The target was alkylmercury lyase.

Target sequence: MNQPETTTRITVLTVPGCPNAPLVRVRIATALAGRTVPVDRVEVPDEEEAVRRGMNGSPAVLVNGTDPFAEPGVRPSLSCRLYRHADGTTDGAPTVADLRRALAASGPAGTPGEG

Starting binder sequence: GPNLSPSDEAFINEHIDFHAKWMAKNFLKAKKEKGVTDPKAFFEEFMKKYGKGIYGLYSEKHRKRLMELIEKHLQ

Predicted complex (target, then binder):
């Protein structure tokens, strides 16, 4: 059926037992701040599905089917994904700020230079 | 490059056992389905394939520790 071009959809890709799945879920919920945005959770059990889904390490976050945190040359994989943050720290999920920036870029009022 | 921040080091150490479990699982599958018998060669090829991701940050010490953990999970 027809869907508005500006409707945002989030897909969270994880391997079974991903130790960072709770972290990414909490940060997405915080970034959404009560907004009603569809969030699909997809378990990716093997490399073939990681390739098909574009999971470049677990967890991956897709906004409207695109990984806004993709790095050049990184292949789909089942490994734990390291996210580097602007404050120099790293952990297993994008920050709330980065998620908000990615969501703003995908919306009707998205700004090209949000970075 | 090979220069690890303390945050990168902590991340690797926190997740290395999980990676070892997944690598052991992948080796056992390859052994059963494709007749692979050399775990060291298998894991070195695996690390090379995913070298642009987190495994590219692994130092020689991390690689040795990973192999130890994989062997434990294969037992």
């Amino acid at each position: 059926m027809n869907q508005p071009e500006t409707t945002t959809r989030i897909t969270v890709l994880t391997v079974p037992g991903c130790p960072n799945a709770p972290l990414v879920r909490v940060r997405i919920a915080t970034a959404l701040a009560g907004r009603t945005v569809p969030v699909d959770r997809v378990e990716v059990p093997d490399e073939e599905e990681a390739v098909r889904r574009g999971m470049n390490g677990s967890p991956a976050v897709l906004v409207n089917g695109t990984d806004p945190f993709a790095e050049p040359g990184v292949r789909p994989s089942l490994s734990c994904r390291l996210y580097r943050h602007a404050d120099g720290t790293t952990d297993g999920a994008p920050t709330v700020a980065d998620l908000r920036r990615a969501l703003a870029a995908s919306g009707p009022a998205g700004t090209p230079g949000e970075g | 490059g090979p220069n690890l921040s303390p945050s990168d080091e902590a991340f690797i150490n926190e997740h290395i056992d999980f990676h070892a479990k997944w690598m052991a699982k992948n080796f056992l599958k390859a052994k059963k389905e494709k007749g692979v018998t050399d775990p060291k060669a298998f894991f070195e090829e695996f690390m090379k394939k995913y070298g642009k991701g987190i495994y590219g940050l692994y130092s020689e010490k991390h690689r040795k520790r990973l192999m130890e953990l994989i062997e434990k999970h294969l037992q």

All structures and binding outcomes described here were predicted by computation, and none was measured in an assay.

For p.Asp8Glu with p.Tyr55Phe in the binder, binding was expected to rise. Glu8, in the first helix, kept the salt bridge to target Arg84 and packed against target Thr90, with its backbone now supplying the hydrogen bond to that residue. In the binder's loop, Phe55 rested on target Ser79 as tyrosine had, suggesting that the hydroxyl was dispensable. Neither change could be credited alone, and both entered the working design.

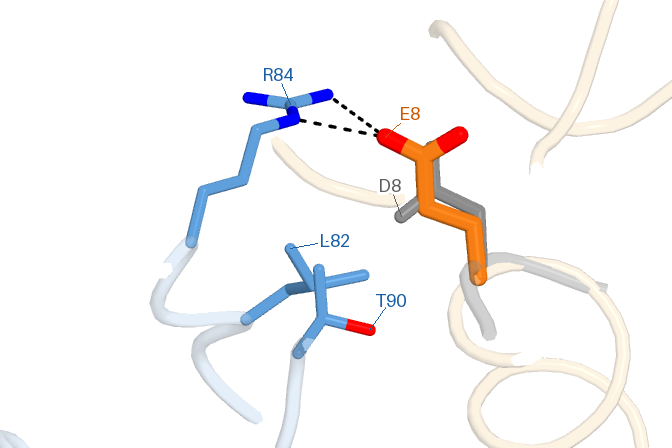
The p.Asp8Glu change, with the old side chain in gray, the new one in orange and target Leu82, Arg84 and Thr90 in blue. Only one of the repeated predictions is pictured each time, with dashes for its possible hydrogen bonds; the discussion ignores those that don't recur across predictions.

A mutant carrying p.His15Arg, p.Phe18Val and p.Lys49Gly was evaluated for binding, and the prediction was strongly unfavorable. In the working design, His15 had hydrogen-bonded to target Asn20, Phe18 had covered target Val15, Gly17, Pro19 and Cys80, and Lys49 had paired with target Glu47. The mutant could not be placed reliably on the target, perhaps because ring packing and polar contacts were disturbed together.

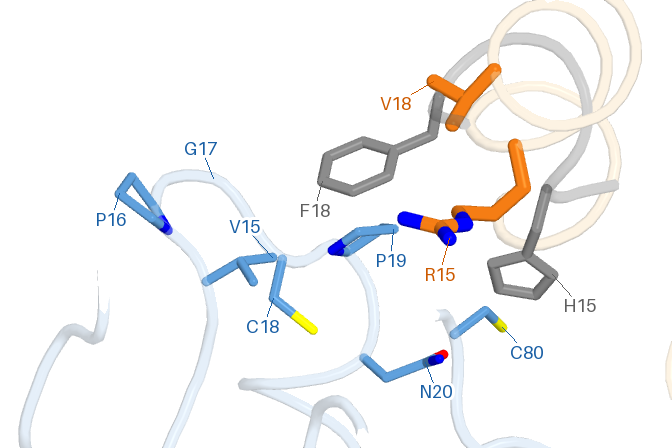
The p.Phe18Val and p.His15Arg changes beside target Val15 through Asn20 and Cys80.

When p.Trp22Met and p.Leu57Glu were assessed, the binder was predicted to underperform the working design. Trp22, in the first helix, had lain against target Leu78 and Ser79, whereas Met22 touched target Val15 instead. Loop residue Leu57 had only grazed target Leu82 and Arg84, and Glu57 found no lasting partner. Lost packing on target Leu78 or the new loop charge may have been responsible.

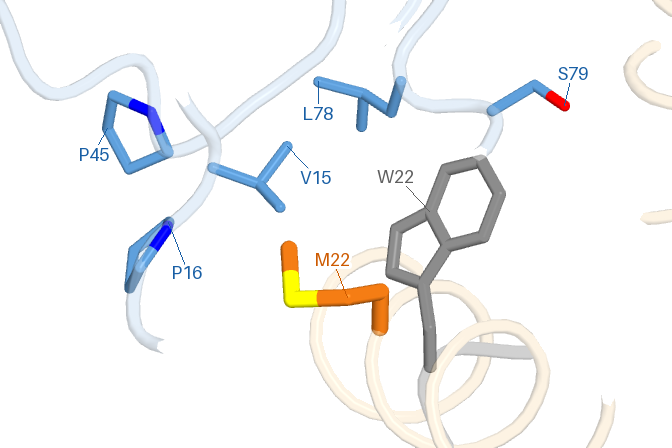
The p.Trp22Met change near target Val15, Leu78 and Ser79.

Under p.Phe18Trp, p.Ile54His and p.Phe55Leu, predicted affinity went down sharply. Trp18 and His54 added hydrogen bonds to the backbones of target Gly17 and Cys80, respectively, and Leu55 still met target Ser79. However, binder His19 lost its own bond to the Cys80 backbone, and binder Phe11 left target Arg81. The new contacts may have come at the expense of more useful ones.

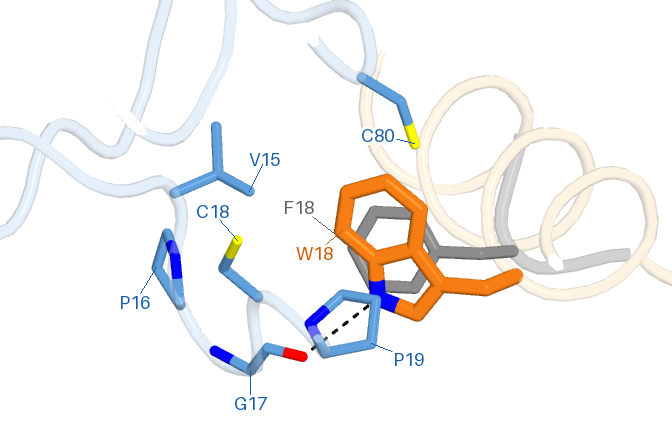
The p.Phe18Trp change among target Val15, Gly17, Cys18, Pro19 and Cys80.

The pair p.His19Asn and p.Lys52Gly roughly matched the working design in predicted binding. Asn19 reproduced histidine's packing on target Ser79 and Cys80 and its hydrogen bond to the Cys80 backbone, so an amide appeared able to stand in for the ring. Gly52 gave up the loop's contact with target Gly73 and Val74 at no evident net cost. Neither change was carried forward.

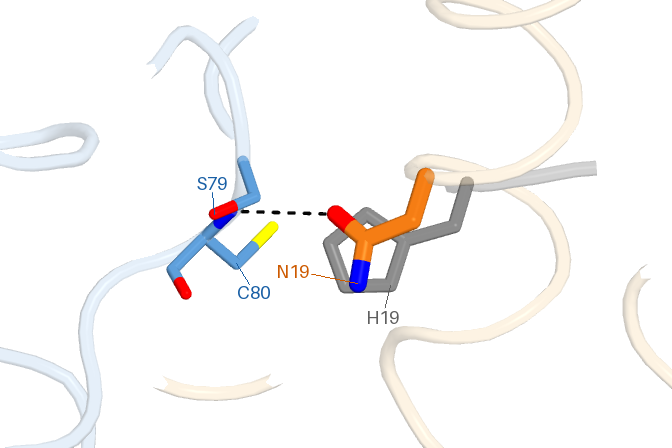
The p.His19Asn change next to target Ser79 and Cys80.

Against the target, the mutant with p.Ser7His, p.Phe11Ser and p.Trp22Met was predicted to perform far worse than the working design. No dependable binding arrangement emerged. Ser7 had hydrogen-bonded to target Thr90, and Phe11 had nestled among target Cys80, Arg81, Leu82, Asp91 and Gly92. Serine could hardly fill the space of a phenyl ring, a plausible cause, although the other changes may have contributed.

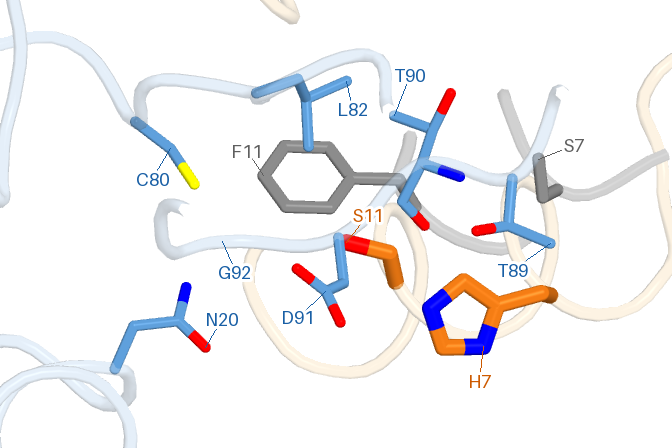
The p.Phe11Ser and p.Ser7His changes with target Cys80, Leu82 and Thr89 through Gly92.

For p.Phe11Trp, p.His19Val and p.Trp22Tyr, binding was expected to fall steeply. All lay on the contact face of the first helix, and the mutant's position on the target became uncertain. Valine had no side-chain group to replace the hydrogen bond from His19 to target Cys80, while tryptophan may have been too bulky for the site Phe11 had occupied.

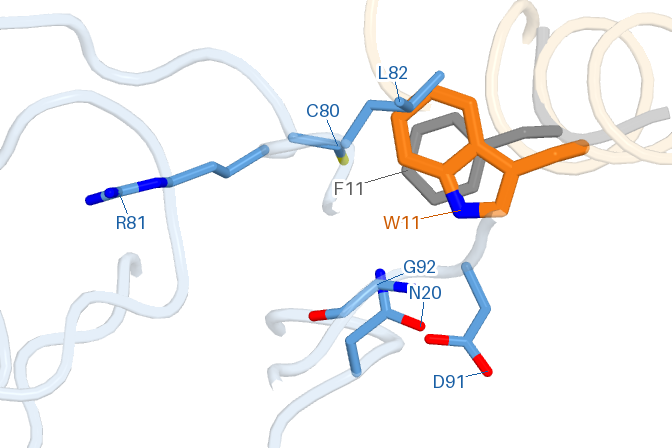
The p.Phe11Trp change laid onto the working design's pose, near target Cys80, Arg81, Leu82 and Asp91.

The combination of p.Glu8Ala, p.Tyr50Asp and p.Phe55Gly was evaluated, and its computed effect on binding was highly unfavorable. No reliable complex was obtained. Alanine could not preserve the salt bridge to target Arg84, nor glycine the ring packing on target Ser79. Tyr50, in the second helix, had hydrogen-bonded to target Glu47 and leaned on target Arg75 and Ser77, and aspartate there may have repelled the glutamate.

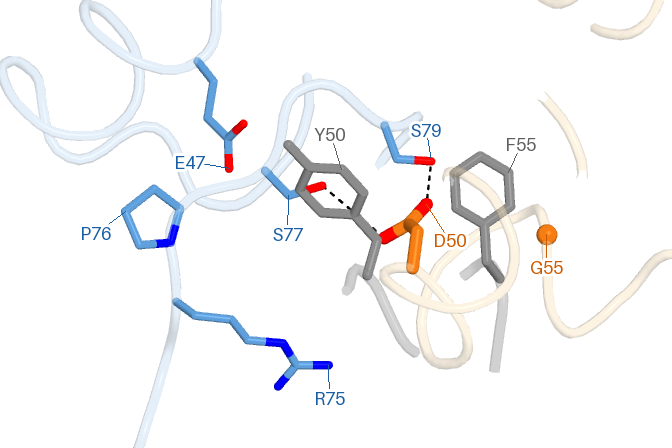
The p.Tyr50Asp and p.Phe55Gly changes beside target Glu47, Arg75, Ser77 and Ser79.

Assessed with p.Glu8Gln and p.His19Ile, the binder fell far short of the working design in predicted binding. It found no well-defined seat on the target. Glutamine retained glutamate's size without the charge that complemented target Arg84, and the isoleucine side chain could not hydrogen-bond to target Cys80. Weakening both polar attachments of the first helix probably mattered, though their shares could not be separated.

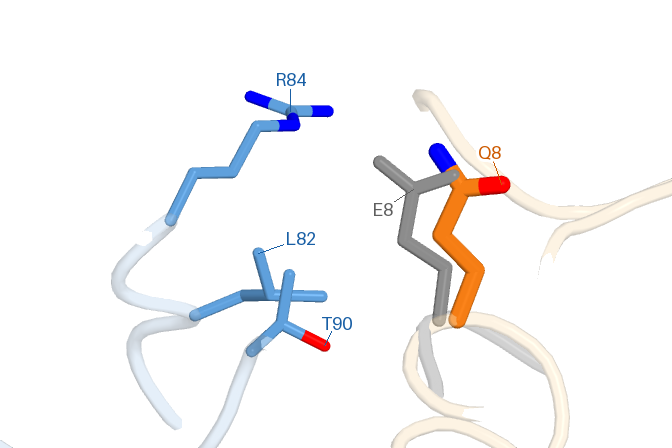
The p.Glu8Gln change overlaid on the working design's pose, with target Leu82, Arg84 and Thr90.

Under p.Phe11Asn, p.Lys49Arg and p.Ile54Leu, modelled affinity dropped greatly. The bound structure was too uncertain to interpret. Arg49 conserved the charge that had faced target Glu47, and Leu54 the nonpolar character that had suited target Leu82. Exchanging the broadly packed Phe11 ring for a small polar amide was the most drastic change and thus a likely, though unproven, cause.

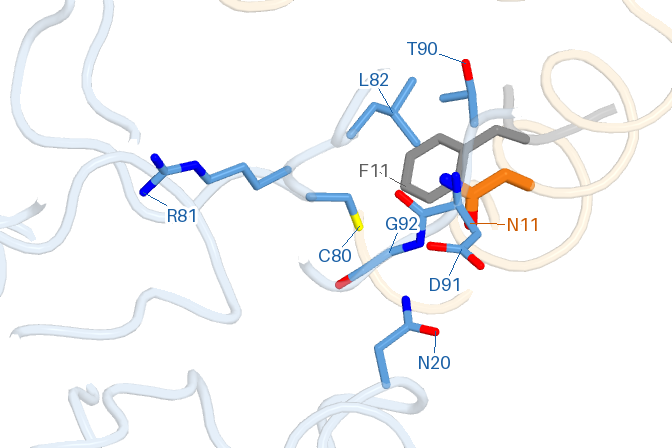
The p.Phe11Asn change amid target Cys80, Arg81, Leu82, Asp91 and Gly92.

The set p.Ser7Phe, p.Phe18Tyr and p.His19Tyr stood far below the working design in predicted binding. No convincing placement was found. Phenylalanine removed the Ser7 hydroxyl that had engaged target Thr90, Tyr18 brought a hydroxyl toward the largely nonpolar patch around target Val15, and Tyr19 added bulk beside target Ser79 and Cys80. Crowding along the helix was one possible explanation.

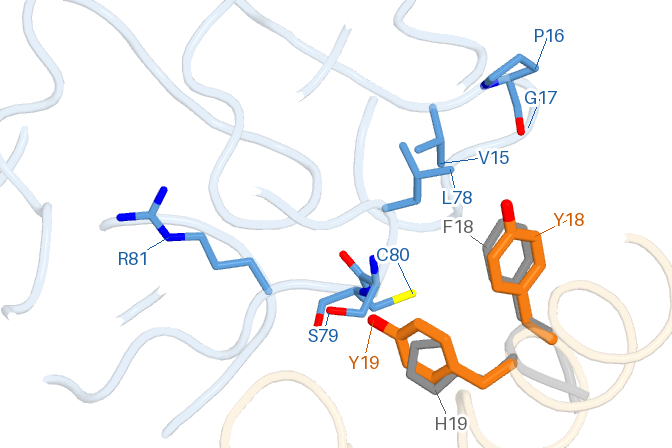
The p.Phe18Tyr and p.His19Tyr changes laid onto the working design's pose, near target Val15, Gly17, Ser79 and Cys80.

Against the target, the mutant with p.His19Gln, p.Phe43Ala and p.Phe46Lys was predicted to perform far better than the working design. Gln19 preserved the contacts with target Ser79 and Cys80, including the backbone hydrogen bond. In the second helix, neither phenylalanine had touched the target steadily. Ala43 did not either, but Lys46 formed a salt bridge with target Glu47. Binder Trp22 also gained a hydrogen bond to the backbone of target Pro16. The new charge pair was an attractive explanation, although it was not tested alone. All three changes joined the working design.

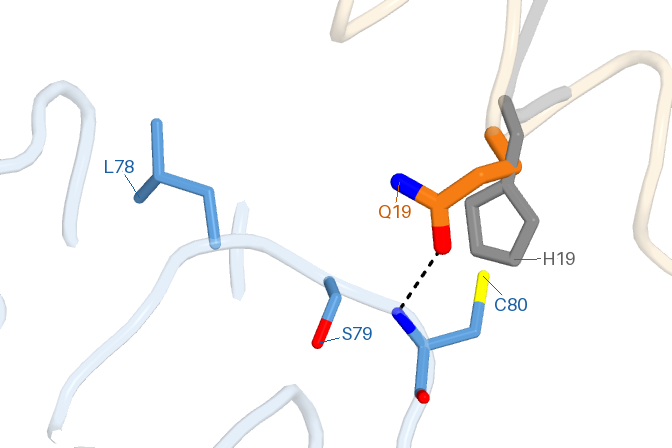
The p.His19Gln change alongside target Leu78, Ser79 and Cys80.

For p.Glu8Lys, binding was expected to fall. Lys8 packed against target Arg84 and Thr90, but it placed a positive charge beside the arginine where glutamate had formed a salt bridge. Because this change came alone, it gave direct support to the inference that binder position 8 preferred an acid to a base.

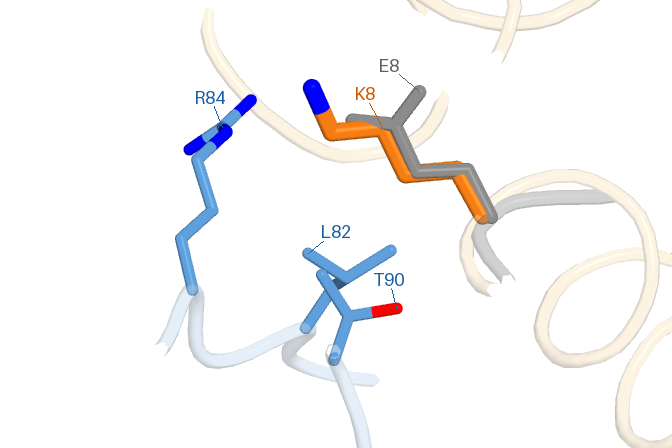
The p.Glu8Lys change facing target Leu82, Arg84 and Thr90.

A mutant combining p.Gln19Asp, p.Lys46Tyr and p.Lys52Pro was evaluated for binding, and the prediction was unfavorable. Asp19 retained the contacts with target Ser79 and Cys80, while Pro52 touched target Gly73 but no longer Val74. Tyr46 packed on target Glu47 and hydrogen-bonded to the backbone of target Leu78, which may not have compensated for losing lysine's salt bridge.

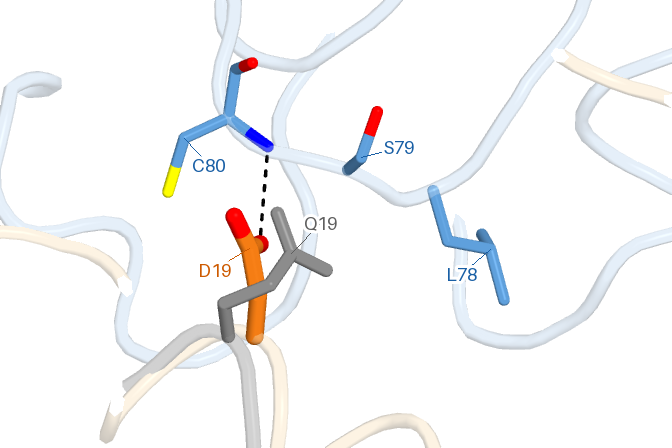
The p.Gln19Asp change beside target Leu78, Ser79 and Cys80.

On assessment of p.Lys52Thr and p.Phe55His, the binder trailed the working design in computed binding. Both loop residues gained hydrogen bonds, Thr52 to the backbone of target Gly73 and His55 to target Ser79, while their packing on target Val74 and Ser79 disappeared. Polar groups must give up water to bond with each other, so the exchange may have returned less than it cost.

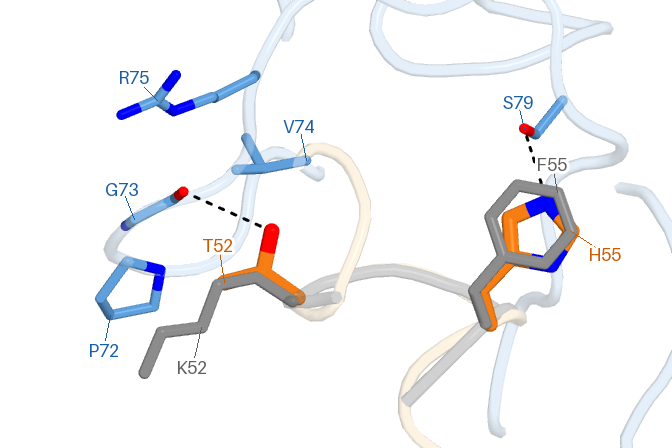
The p.Lys52Thr and p.Phe55His changes near target Gly73, Val74 and Ser79.

Under p.Trp22Val, predicted affinity went up. Tryptophan had touched target Val15, Pro16, Pro45 and Leu78 and bonded to the Pro16 backbone. Valine kept only the Leu78 contact, but binder Asn26, one helical turn away, gained a hydrogen bond to target Glu47. The compact side chain may have let the helix settle more comfortably despite covering less surface. This change was carried into the working design.

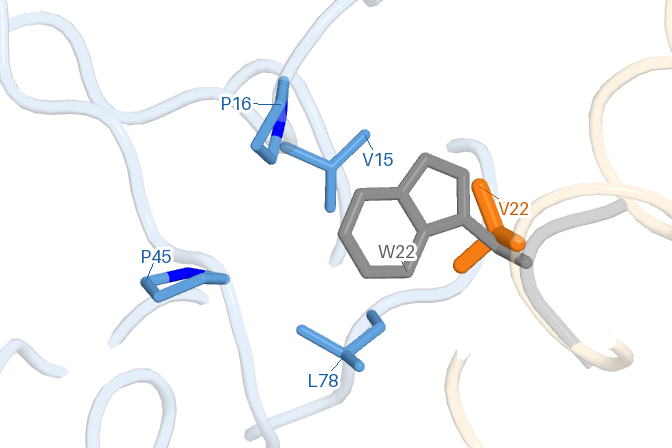
The p.Trp22Val change with target Val15, Pro16, Pro45 and Leu78.

Together, p.Phe11Trp, p.Lys52Leu and p.Leu57Ile ranked far beneath the working design in predicted binding. Trp11 reached target Cys80 but lost phenylalanine's contact with target Gly92. Leu52 let go of target Gly73 and Val74, and Ile57 made no persistent contact. The bond from binder Asn26 to target Glu47 also vanished. The larger ring may have shifted the helix, consistent with the earlier Trp11 mutant, though neither isolated that change.

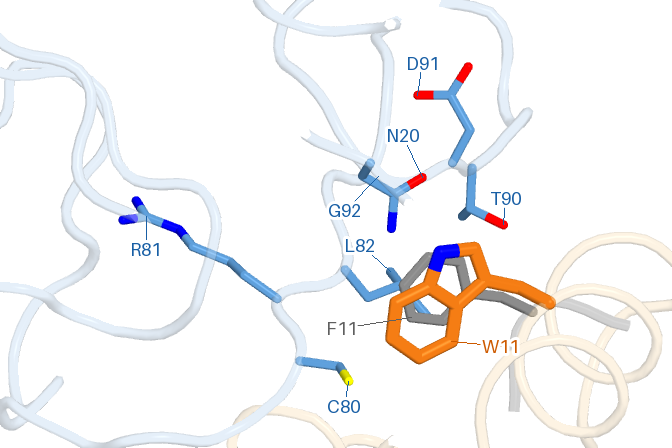
The p.Phe11Trp change among target Cys80, Arg81, Leu82, Asp91 and Gly92.

Against the target, the mutant with p.Ser7Glu and p.Phe55Leu was predicted to perform on par with the working design. Glu7 kept a hydrogen bond to the backbone of target Thr90 and packed on target Thr89, perhaps offsetting the loss of serine's other bonds. Leu55 only brushed target Ser79, where phenylalanine had packed. Both positions seemed to allow some variation, and the working design stayed unchanged.

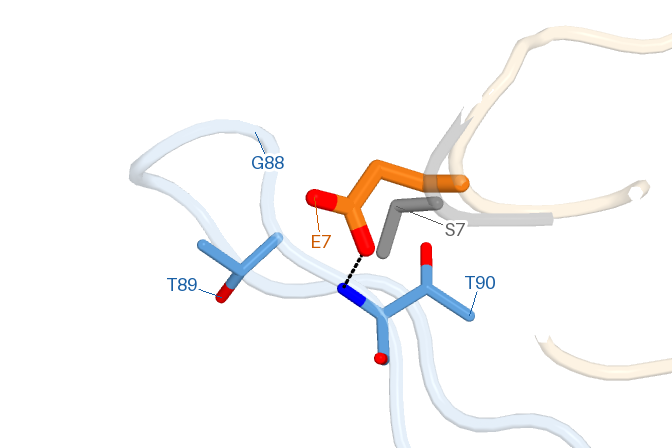
The p.Ser7Glu change next to target Gly88, Thr89 and Thr90.

For p.Glu8Leu with p.Leu57Met, binding was expected to fall markedly. The mutant lacked a trustworthy bound structure. Glu8 had packed on target Leu82 and paired with target Arg84, whereas Leu57 had scarcely reached either. Losing the salt bridge probably contributed, but the contacts did not explain why the decline exceeded that with Lys8.

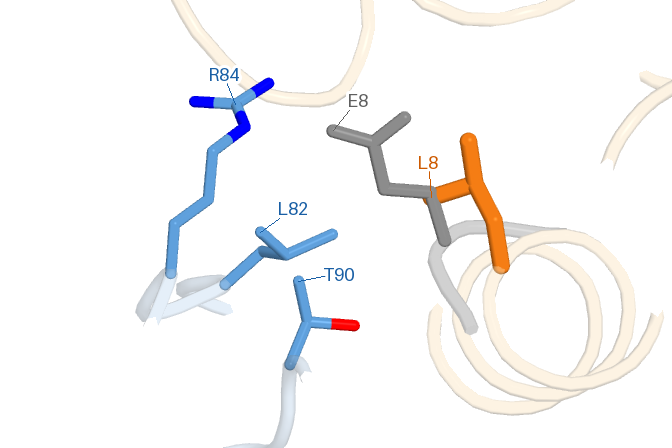
The p.Glu8Leu change superimposed on the working design's pose, with target Leu82, Arg84 and Thr90.

The best design overall carried p.Asp8Glu, p.His19Gln, p.Trp22Val, p.Phe43Ala, p.Phe46Lys and p.Tyr55Phe. It ranked far above the start in predicted binding, and its interface was modelled with confidence.

Final binder sequence: GPNLSPSEEAFINEHIDFQAKVMAKNFLKAKKEKGVTDPKAFAEEKMKKYGKGIFGLYSEKHRKRLMELIEKHLQ

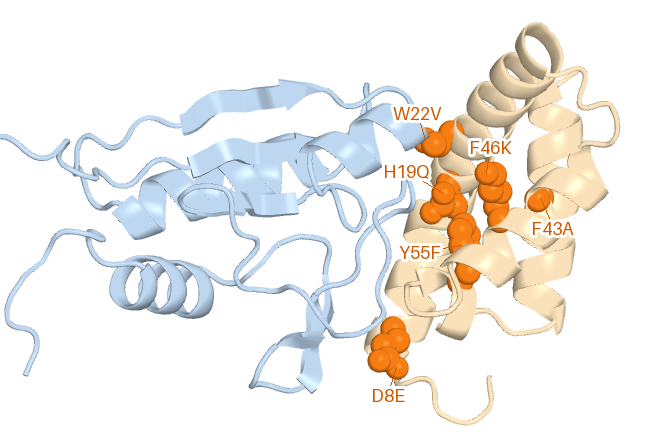
The whole final complex, with the target in pale blue, the binder in pale orange and side chains that differ from the start as orange spheres.

The predictions favored a binder whose first helix carried most of the interface. That meant an acid at position 8 for target Arg84, phenylalanine at 11 against target Arg81, Leu82, Asp91 and Gly92, and phenylalanine at 18 over target Val15, Gly17, Cys18 and Pro19. Polar side chains supplied hydrogen bonds, from Ser7 to target Thr90, from His15 to target Asn20, and from glutamine or a similar residue at 19 to the backbone of target Cys80. At position 22, compact valine against target Leu78 was preferred to tryptophan. The favored design also surrounded target Glu47 with a positive Lys46 and hydrogen bonds from Asn26 and Tyr50, while its loop packed Lys52 on target Gly73 and Val74 and Phe55 on target Ser79.

The predictions argued most directly against a positive charge at binder position 8. With less certainty, because the changes came in groups, they also argued against neutralizing that position, resizing the rings at 11 and 18, placing branched nonpolar residues or tyrosine at 19, and trading the loop's packing for extra hydrogen bonds.